# Substitutions in a minibinder against a bacterial superoxide dismutase

The target was a superoxide dismutase from a Solirubrobacterales bacterium, possibly a single domain of it: MAGASVKVLAILRPRGASDVRAAIASHAVEELRALWQLYSQGTVREMYSPGGPGAILILETESPATAEALLEQLPLLANHVMALELIELRPFAALRMLFAEAGRD

The starting design was an 88-residue minibinder: SPEEEAEGDLLYFVVERAGAGAELAAELFFSLGAEKAFEIMMKEMKKKIEKETDDPKIREKGMKLAKELFETLIEILEDEKRRREARQ

A model of the two together, with the target as the first chain:
Amino acid sequence: MAGASVKVLAILRPRGASDVRAAIASHAVEELRALWQLYSQGTVREMYSPGGPGAILILETESPATAEALLEQLPLLANHVMALELIELRPFAALRMLFAEAGRD
Amino acid sequence: SPEEEAEGDLLYFVVERAGAGAELAAELFFSLGAEKAFEIMMKEMKKKIEKETDDPKIREKGMKLAKELFETLIEILEDEKRRREARQ
């Protein structure tokens, strides 16, 4: 566990409207294996379905650039089936003082 | 084509249902072992596929994908089990 890492939200969404379902299915096994490798290494911490095509991932990496580089190797991103959006997560600033007190209790 | 679209829709359905069932697959694996977990998950998926389509060619392709997905899930769970045992 390195001392400095960032938490990154990754949103994978279909690039286009047509034929995305077939393309997702054709890469599904390889995508699952690749995601498992990232999860088992501790890089991907949580994985969620958005209720349709796509994925929502929580990562901890050295930087958002590192997260992007690793995720772009996933079959669905590498084959341009999905598009990637990354958001660096930080403590919620407006309520930071309140959360800090709650976390100490 | 309509045929290719129907096939793609069914295969995506299989991916989605396998994902939704992964937590149950894990519970079955750790409580009943790999062979029983696989058998149960394949049986349940067959029911879902048969409800979704009457086309025997599409059913066959869906079952083939389901088999590959659940085999991969079991491999993952075996790996996780070994990792847990190595931490002991």

The site comprised a helical target surface from R21 to S40, together with loop residues G52 and P53. From binder helix 1, Y12 lay against target R21, I24 and P53, and V15 against A25 and A28. From helix 3, L69, T72 and I76 covered target A28, V29, L32, R33 and W36. Binder E75 formed a salt bridge with target R33, while binder D79 and R83 hydrogen-bonded to W36 and the S40 backbone, respectively.

All structures and changes in binding described here were predicted, not measured. Each variant was made from the baseline, the best binder up to that point.

## G to Q at position 8, L to N at 69, T to Q at 72, I to F at 76

Binder G8 grazed target R21 and A22, while the other three residues spanned A28 to W36. Predicted affinity after these substitutions was greatly reduced, and no reliable pose emerged. Polar amides may have been poorly suited to the hydrophobic surface around target V29 and L32.

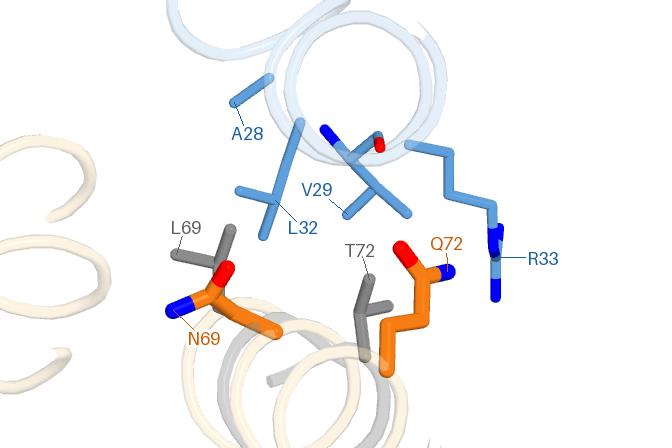
T to Q at position 72 and L to N at 69, overlaid on the baseline pose by target A28, V29, L32 and R33 (old side chains gray, new orange, target blue). These views use one predicted model apiece and draw its polar contacts as dashes; the text counts only contacts that most of the models share.

## E to K at position 27, I to F at 76

Binder E27 had no stable target contact, and I76 rested on target L32 and W36. With these substitutions, the modelled hold on the target tightened, and the variant became the baseline. F76 kept both contacts and added R33, although binder L69 lost target A28 and binder R83 lost its hydrogen bond. The broader ring probably covered this patch better, but it was not tested alone.

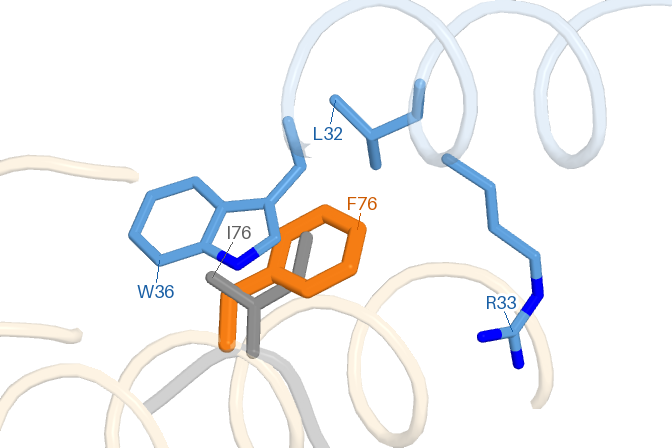
I to F at position 76, with target L32, R33 and W36.

## E to K at position 5, G to L at 21

Neither helix 1 residue consistently touched the target. The variant's predicted affinity was similar to that of the baseline, which was retained. K5 and L21 also made no lasting contact, which likely explained the tolerance.

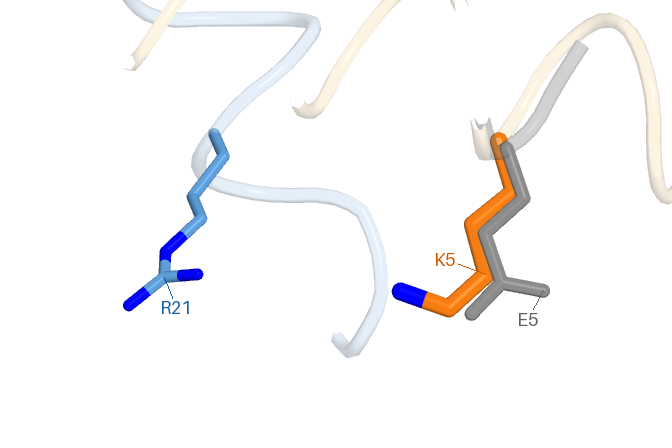
E to K at position 5, with target R21.

## V to L at position 15, F to W at 76

Both substitutions enlarged interface residues: V15 faced target A25 and A28, and F76 faced L32, R33 and W36. Swapped into the baseline, they severely impaired predicted binding. The binder could not be placed with confidence, perhaps because one or both side chains crowded a close fit.

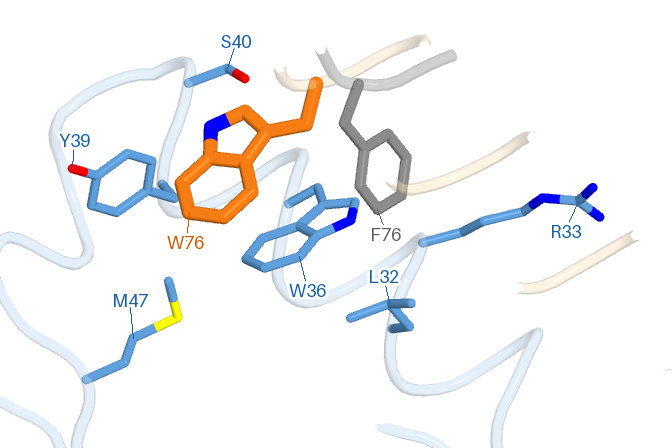
F to W at position 76, with target L32, R33, W36 and Y39.

## Y to F at position 12, E to V at 68, L to E at 69, F to L at 76

Binder Y12 contacted target R21 and I24, L69 and marginally E68 met V29, and F76 covered the L32 patch. Computed affinity fell steeply, leaving no dependable pose. A carboxylate against nonpolar V29 was one plausible cause.

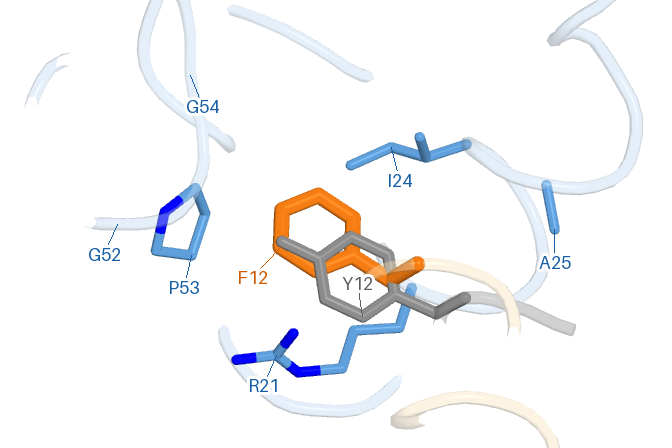
Y to F at position 12, with target R21, I24 and P53.

## Y to W at position 12, E to M at 68, T to V at 72, F to W at 76

Both interface aromatics became tryptophan, alongside changes to E68, near target V29, and T72, against target L32 and R33. The predicted hold loosened greatly, and the pose became uncertain. The indole rings may have been too bulky.

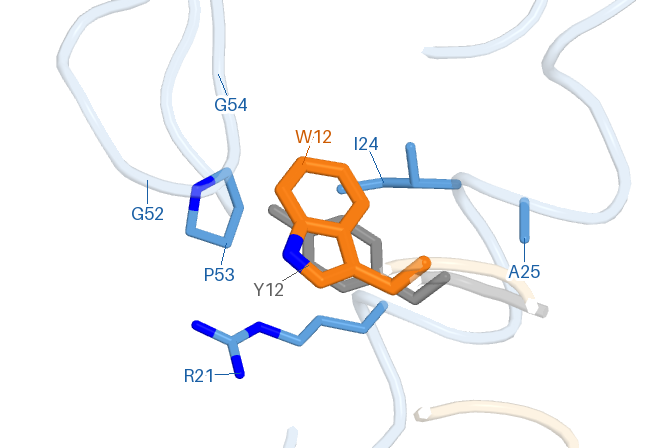
Y to W at position 12, with target R21, I24 and P53.

## M to F at position 41, F to I at 76

Binder M41, in helix 2, had no regular target partner, whereas F76 touched L32, R33 and W36. This variant's predicted affinity was lower than the baseline's. F41 did not engage the target, and I76 no longer reached R33, which suggested that the ring at 76 mattered.

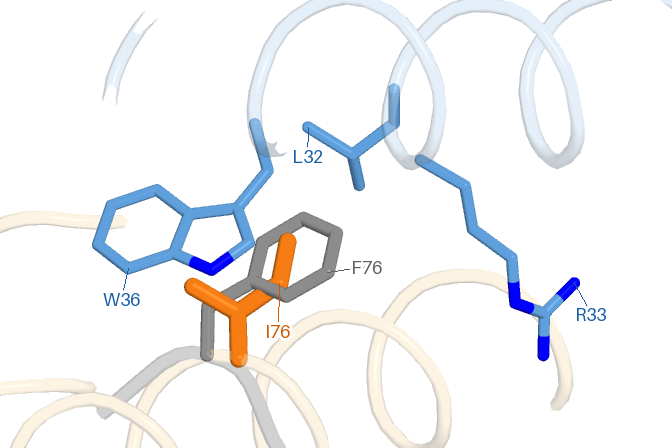
F to I at position 76, with target L32, R33 and W36.

## D to W at position 9, Y to V at 12, E to F at 68, F to L at 76

Binder D9 formed a salt bridge with target R21 while lying near the like-charged target D19. It was replaced along with both interface aromatics and the peripheral E68. Introduced together, the substitutions strongly impaired modelled binding and gave no credible pose. Losing both the charge and the ring beside R21 may have contributed.

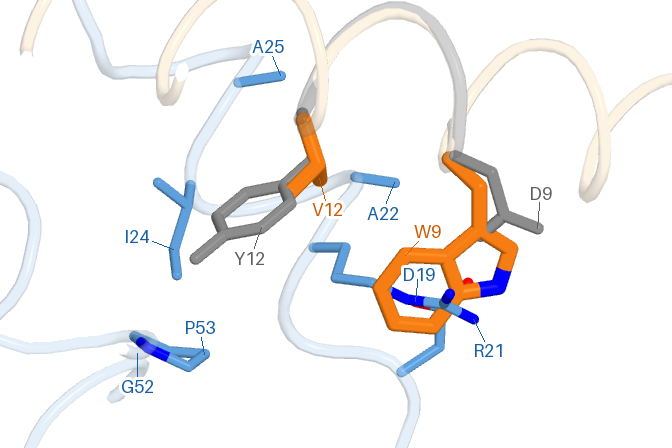
Y to V at position 12 and D to W at 9, overlaid on the baseline pose by target D19, R21 and I24.

## L to M at position 11, Y to F at 12, E to Y at 68, F to Y at 76

Binder L11 and E68 skimmed target A25 and V29, respectively, while Y12 lay on R21 and I24, and F76 on the L32 patch. Expected affinity was sharply reduced. Without a trustworthy pose, the effect of removing a hydroxyl at 12 and adding one at 76 could not be read from contacts.

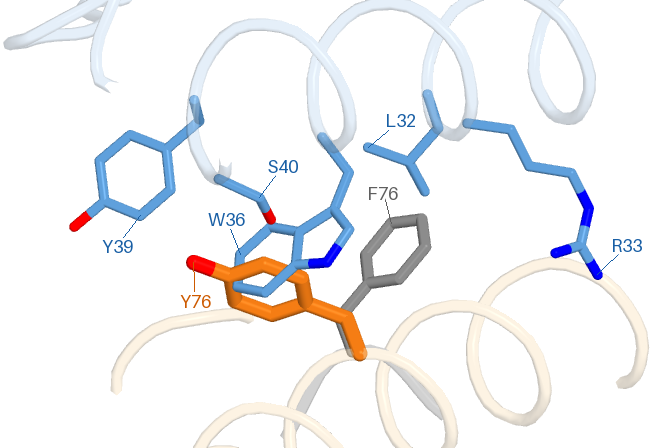
F to Y at position 76, overlaid on the baseline pose by target L32, R33 and W36.

## E to K at position 68, L to V at 69

Binder L69 sat against target V29, which E68 only brushed. With these substitutions, the computed hold loosened. K68 remained marginal, and V69 scarcely reached V29 and L32. Valine was probably too short, although the charge reversal could also have mattered.

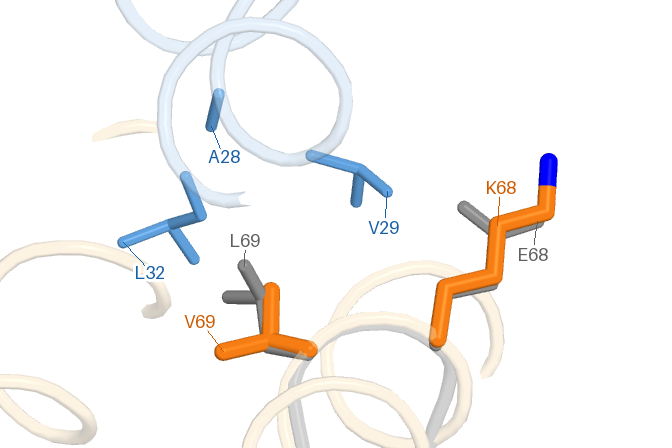
L to V at position 69 and E to K at 68, with target A28, V29 and L32.

## E to S at position 5, D to P at 9, Y to K at 12, R to P at 83

Binder D9 and Y12 engaged target R21, R83 grazed S40, and E5 had no stable partner. The variant's predicted affinity was far below the baseline's, with no well-defined pose. Prolines may have disrupted the helices, and lysine may have repelled R21.

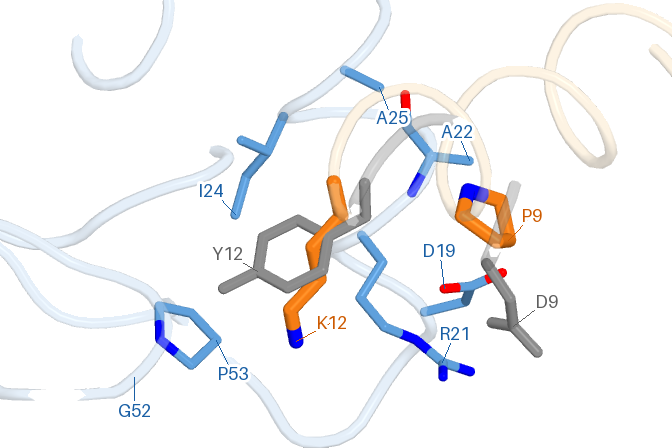
Y to K at position 12 and D to P at 9, overlaid on the baseline pose by target D19, R21 and I24.

## D to Q at position 9, E to V at 68, T to G at 72, F to I at 76

Binder D9 paired with target R21, E68 bordered V29, and T72 and F76 shared L32 and R33. Placed in the baseline, these substitutions greatly impaired predicted binding, and no reliable complex resulted. Glycine plausibly removed packing and destabilized helix 3.

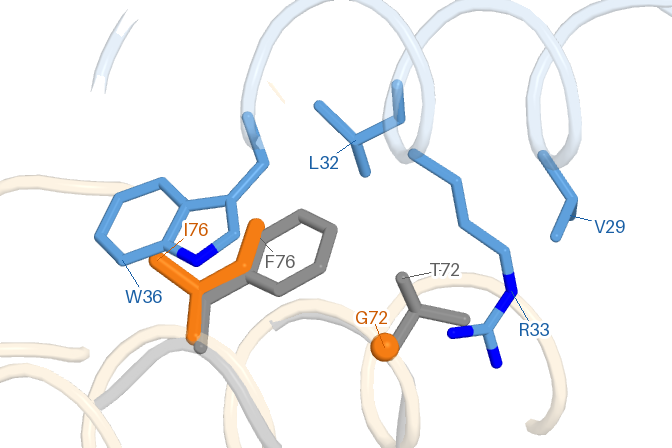
F to I at position 76 and T to G at 72, overlaid on the baseline pose by target V29, L32, R33 and W36.

## E to A at position 5, Y to N at 12, E to R at 80, R to A at 83

Binder Y12 covered target R21 and I24, and E80 leaned on W36, while R83 made little contact and E5 none that lasted. Modelled affinity was much reduced, and the pose was unresolved. Both ends of the interface may have been weakened at once.

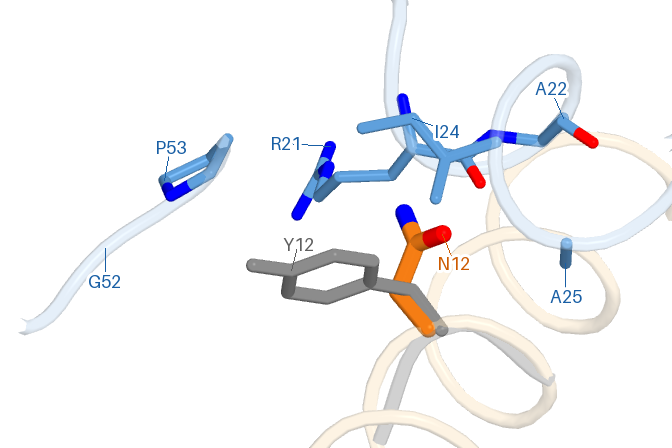
Y to N at position 12, overlaid on the baseline pose by target R21, I24 and P53.

## D to E at position 9, L to R at 65, F to L at 76, R to K at 83

Binder D9 paired with target R21, and F76 covered the L32 patch. L65 lightly touched A25 and V29, as R83 did S40. With these substitutions, the predicted hold loosened. E9 kept the salt bridge, R65 hydrogen-bonded to the A25 backbone, K83 stayed marginal, and binder L69 and T72 gained contacts. L76 missed target R33, however, a loss that may have outweighed the gains.

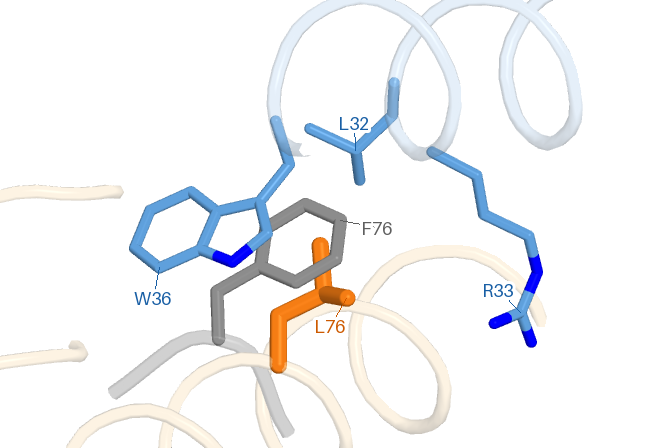
F to L at position 76, with target L32, R33 and W36.

## M to F at position 41, E to K at 44, L to F at 73, L to A at 77

None of these residues in helices 2 and 3 consistently contacted the target. The variant's predicted affinity was higher, and it became the baseline. F73 just reached target L32, and binder R83 settled against S40, small changes that did not fully explain the result. Repacking within the binder may have positioned helix 3 better, but no single substitution could be credited.

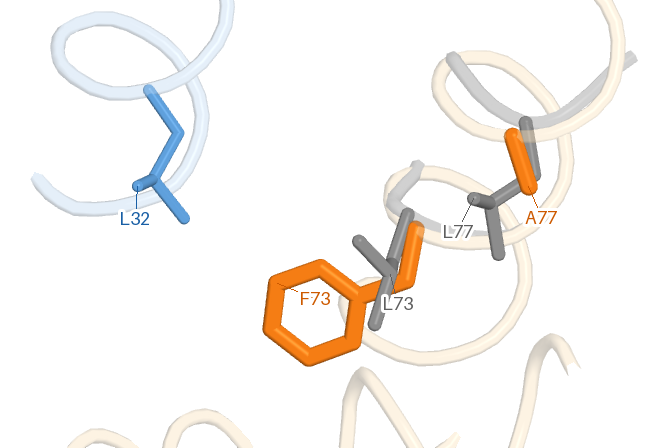
L to F at position 73 and L to A at 77, with target L32.

## F to I at position 76, A to L at 77

Both substitutions restored starting residues. F76 had touched target L32, R33 and W36, while A77 had no regular partner. Swapped into the baseline, the pair severely impaired computed binding. I76 again lost R33 and L77 stayed off the target, although binder T72 gained L32 and R83 regained its hydrogen bond. The ring and its small neighbor may have worked together.

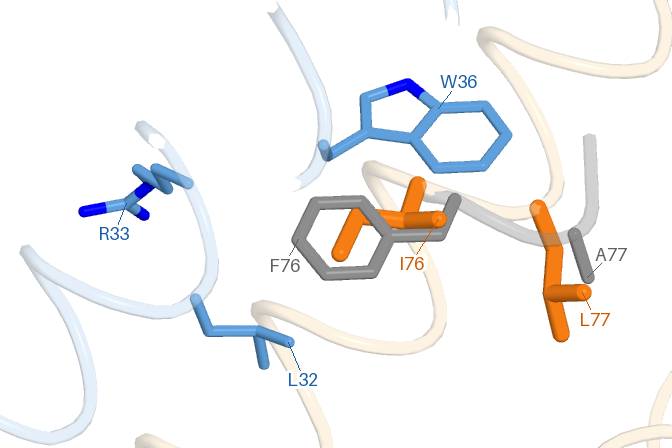
F to I at position 76 and A to L at 77, with target L32, R33 and W36.

## F to W at position 30, F to L at 73, F to M at 76, A to L at 77

Binder F30 and A77 lacked stable target contacts, while F73 grazed target L32 beside F76. Predicted affinity was greatly reduced. W30 and L77 did not engage the target, and L73 pressed more closely on L32, but M76 missed R33 and binder R83 lost its packing against S40. Extra aliphatic contact apparently could not replace the aromatic arrangement.

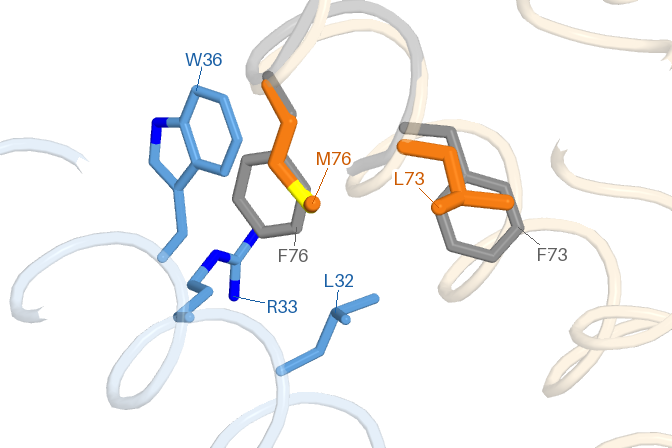
F to M at position 76 and F to L at 73, with target L32, R33 and W36.

## Y to H at position 12, V to I at 15, F to V at 73, F to W at 76

Binder Y12 and V15 spanned target R21 to A28, while F73 bordered the patch held by F76. The modelled hold loosened drastically, with no secure pose. Every variant carrying W76 fared this way, suggesting excess bulk, though each carried other substitutions.

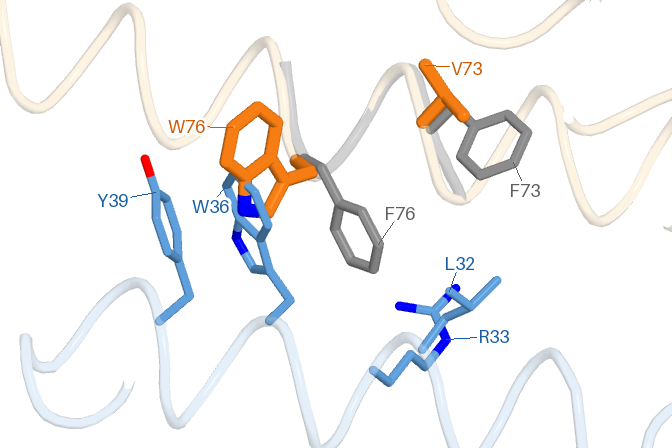
F to W at position 76 and F to V at 73, overlaid on the baseline pose by target L32, R33, W36 and Y39.

## The final design and the target's preferences

The best design carried K27, F41, K44, F73, F76 and A77. Its interface was confidently modelled, and its predicted binding was far better than that of the starting design.

Its sequence was: SPEEEAEGDLLYFVVERAGAGAELAAKLFFSLGAEKAFEIFMKKMKKKIEKETDDPKIREKGMKLAKELFETFIEFAEDEKRRREARQ

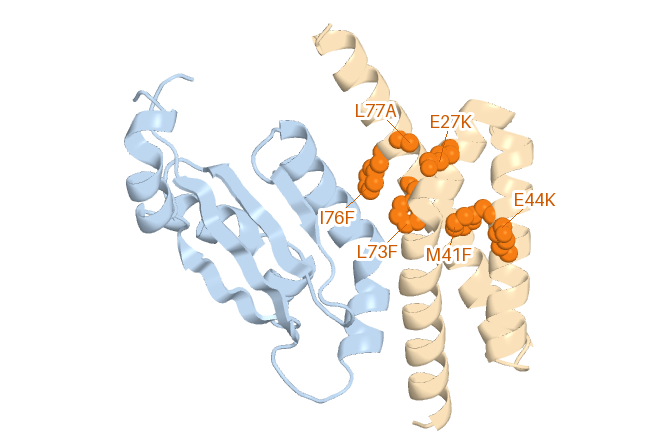
The final complex, with the target pale blue, the binder pale orange and side chains differing from the start as orange spheres.

The predictions favored phenylalanine at binder position 76, spanning target L32, R33 and W36. Wherever a pose was obtained, isoleucine, leucine and methionine missed R33, and variants with tyrosine or tryptophan could not be placed. Also favored were tyrosine at 12 against target R21 and I24, compact valine at 15 against A25 and A28, leucine at 69 against V29, and threonine at 72 against R33. Around this center, the best design kept acidic E75 paired with target R33, D79 and E80 on W36, and R83 on S40. Binder F41, K44, F73 and A77 helped as a group.

The predictions disfavored variants with more bulk at 15, polar or shorter side chains at 69, any tested replacement of Y12 or F76, or proline or glycine introduced at the interface. Because every variant combined substitutions, these preferences for individual positions remained inferences.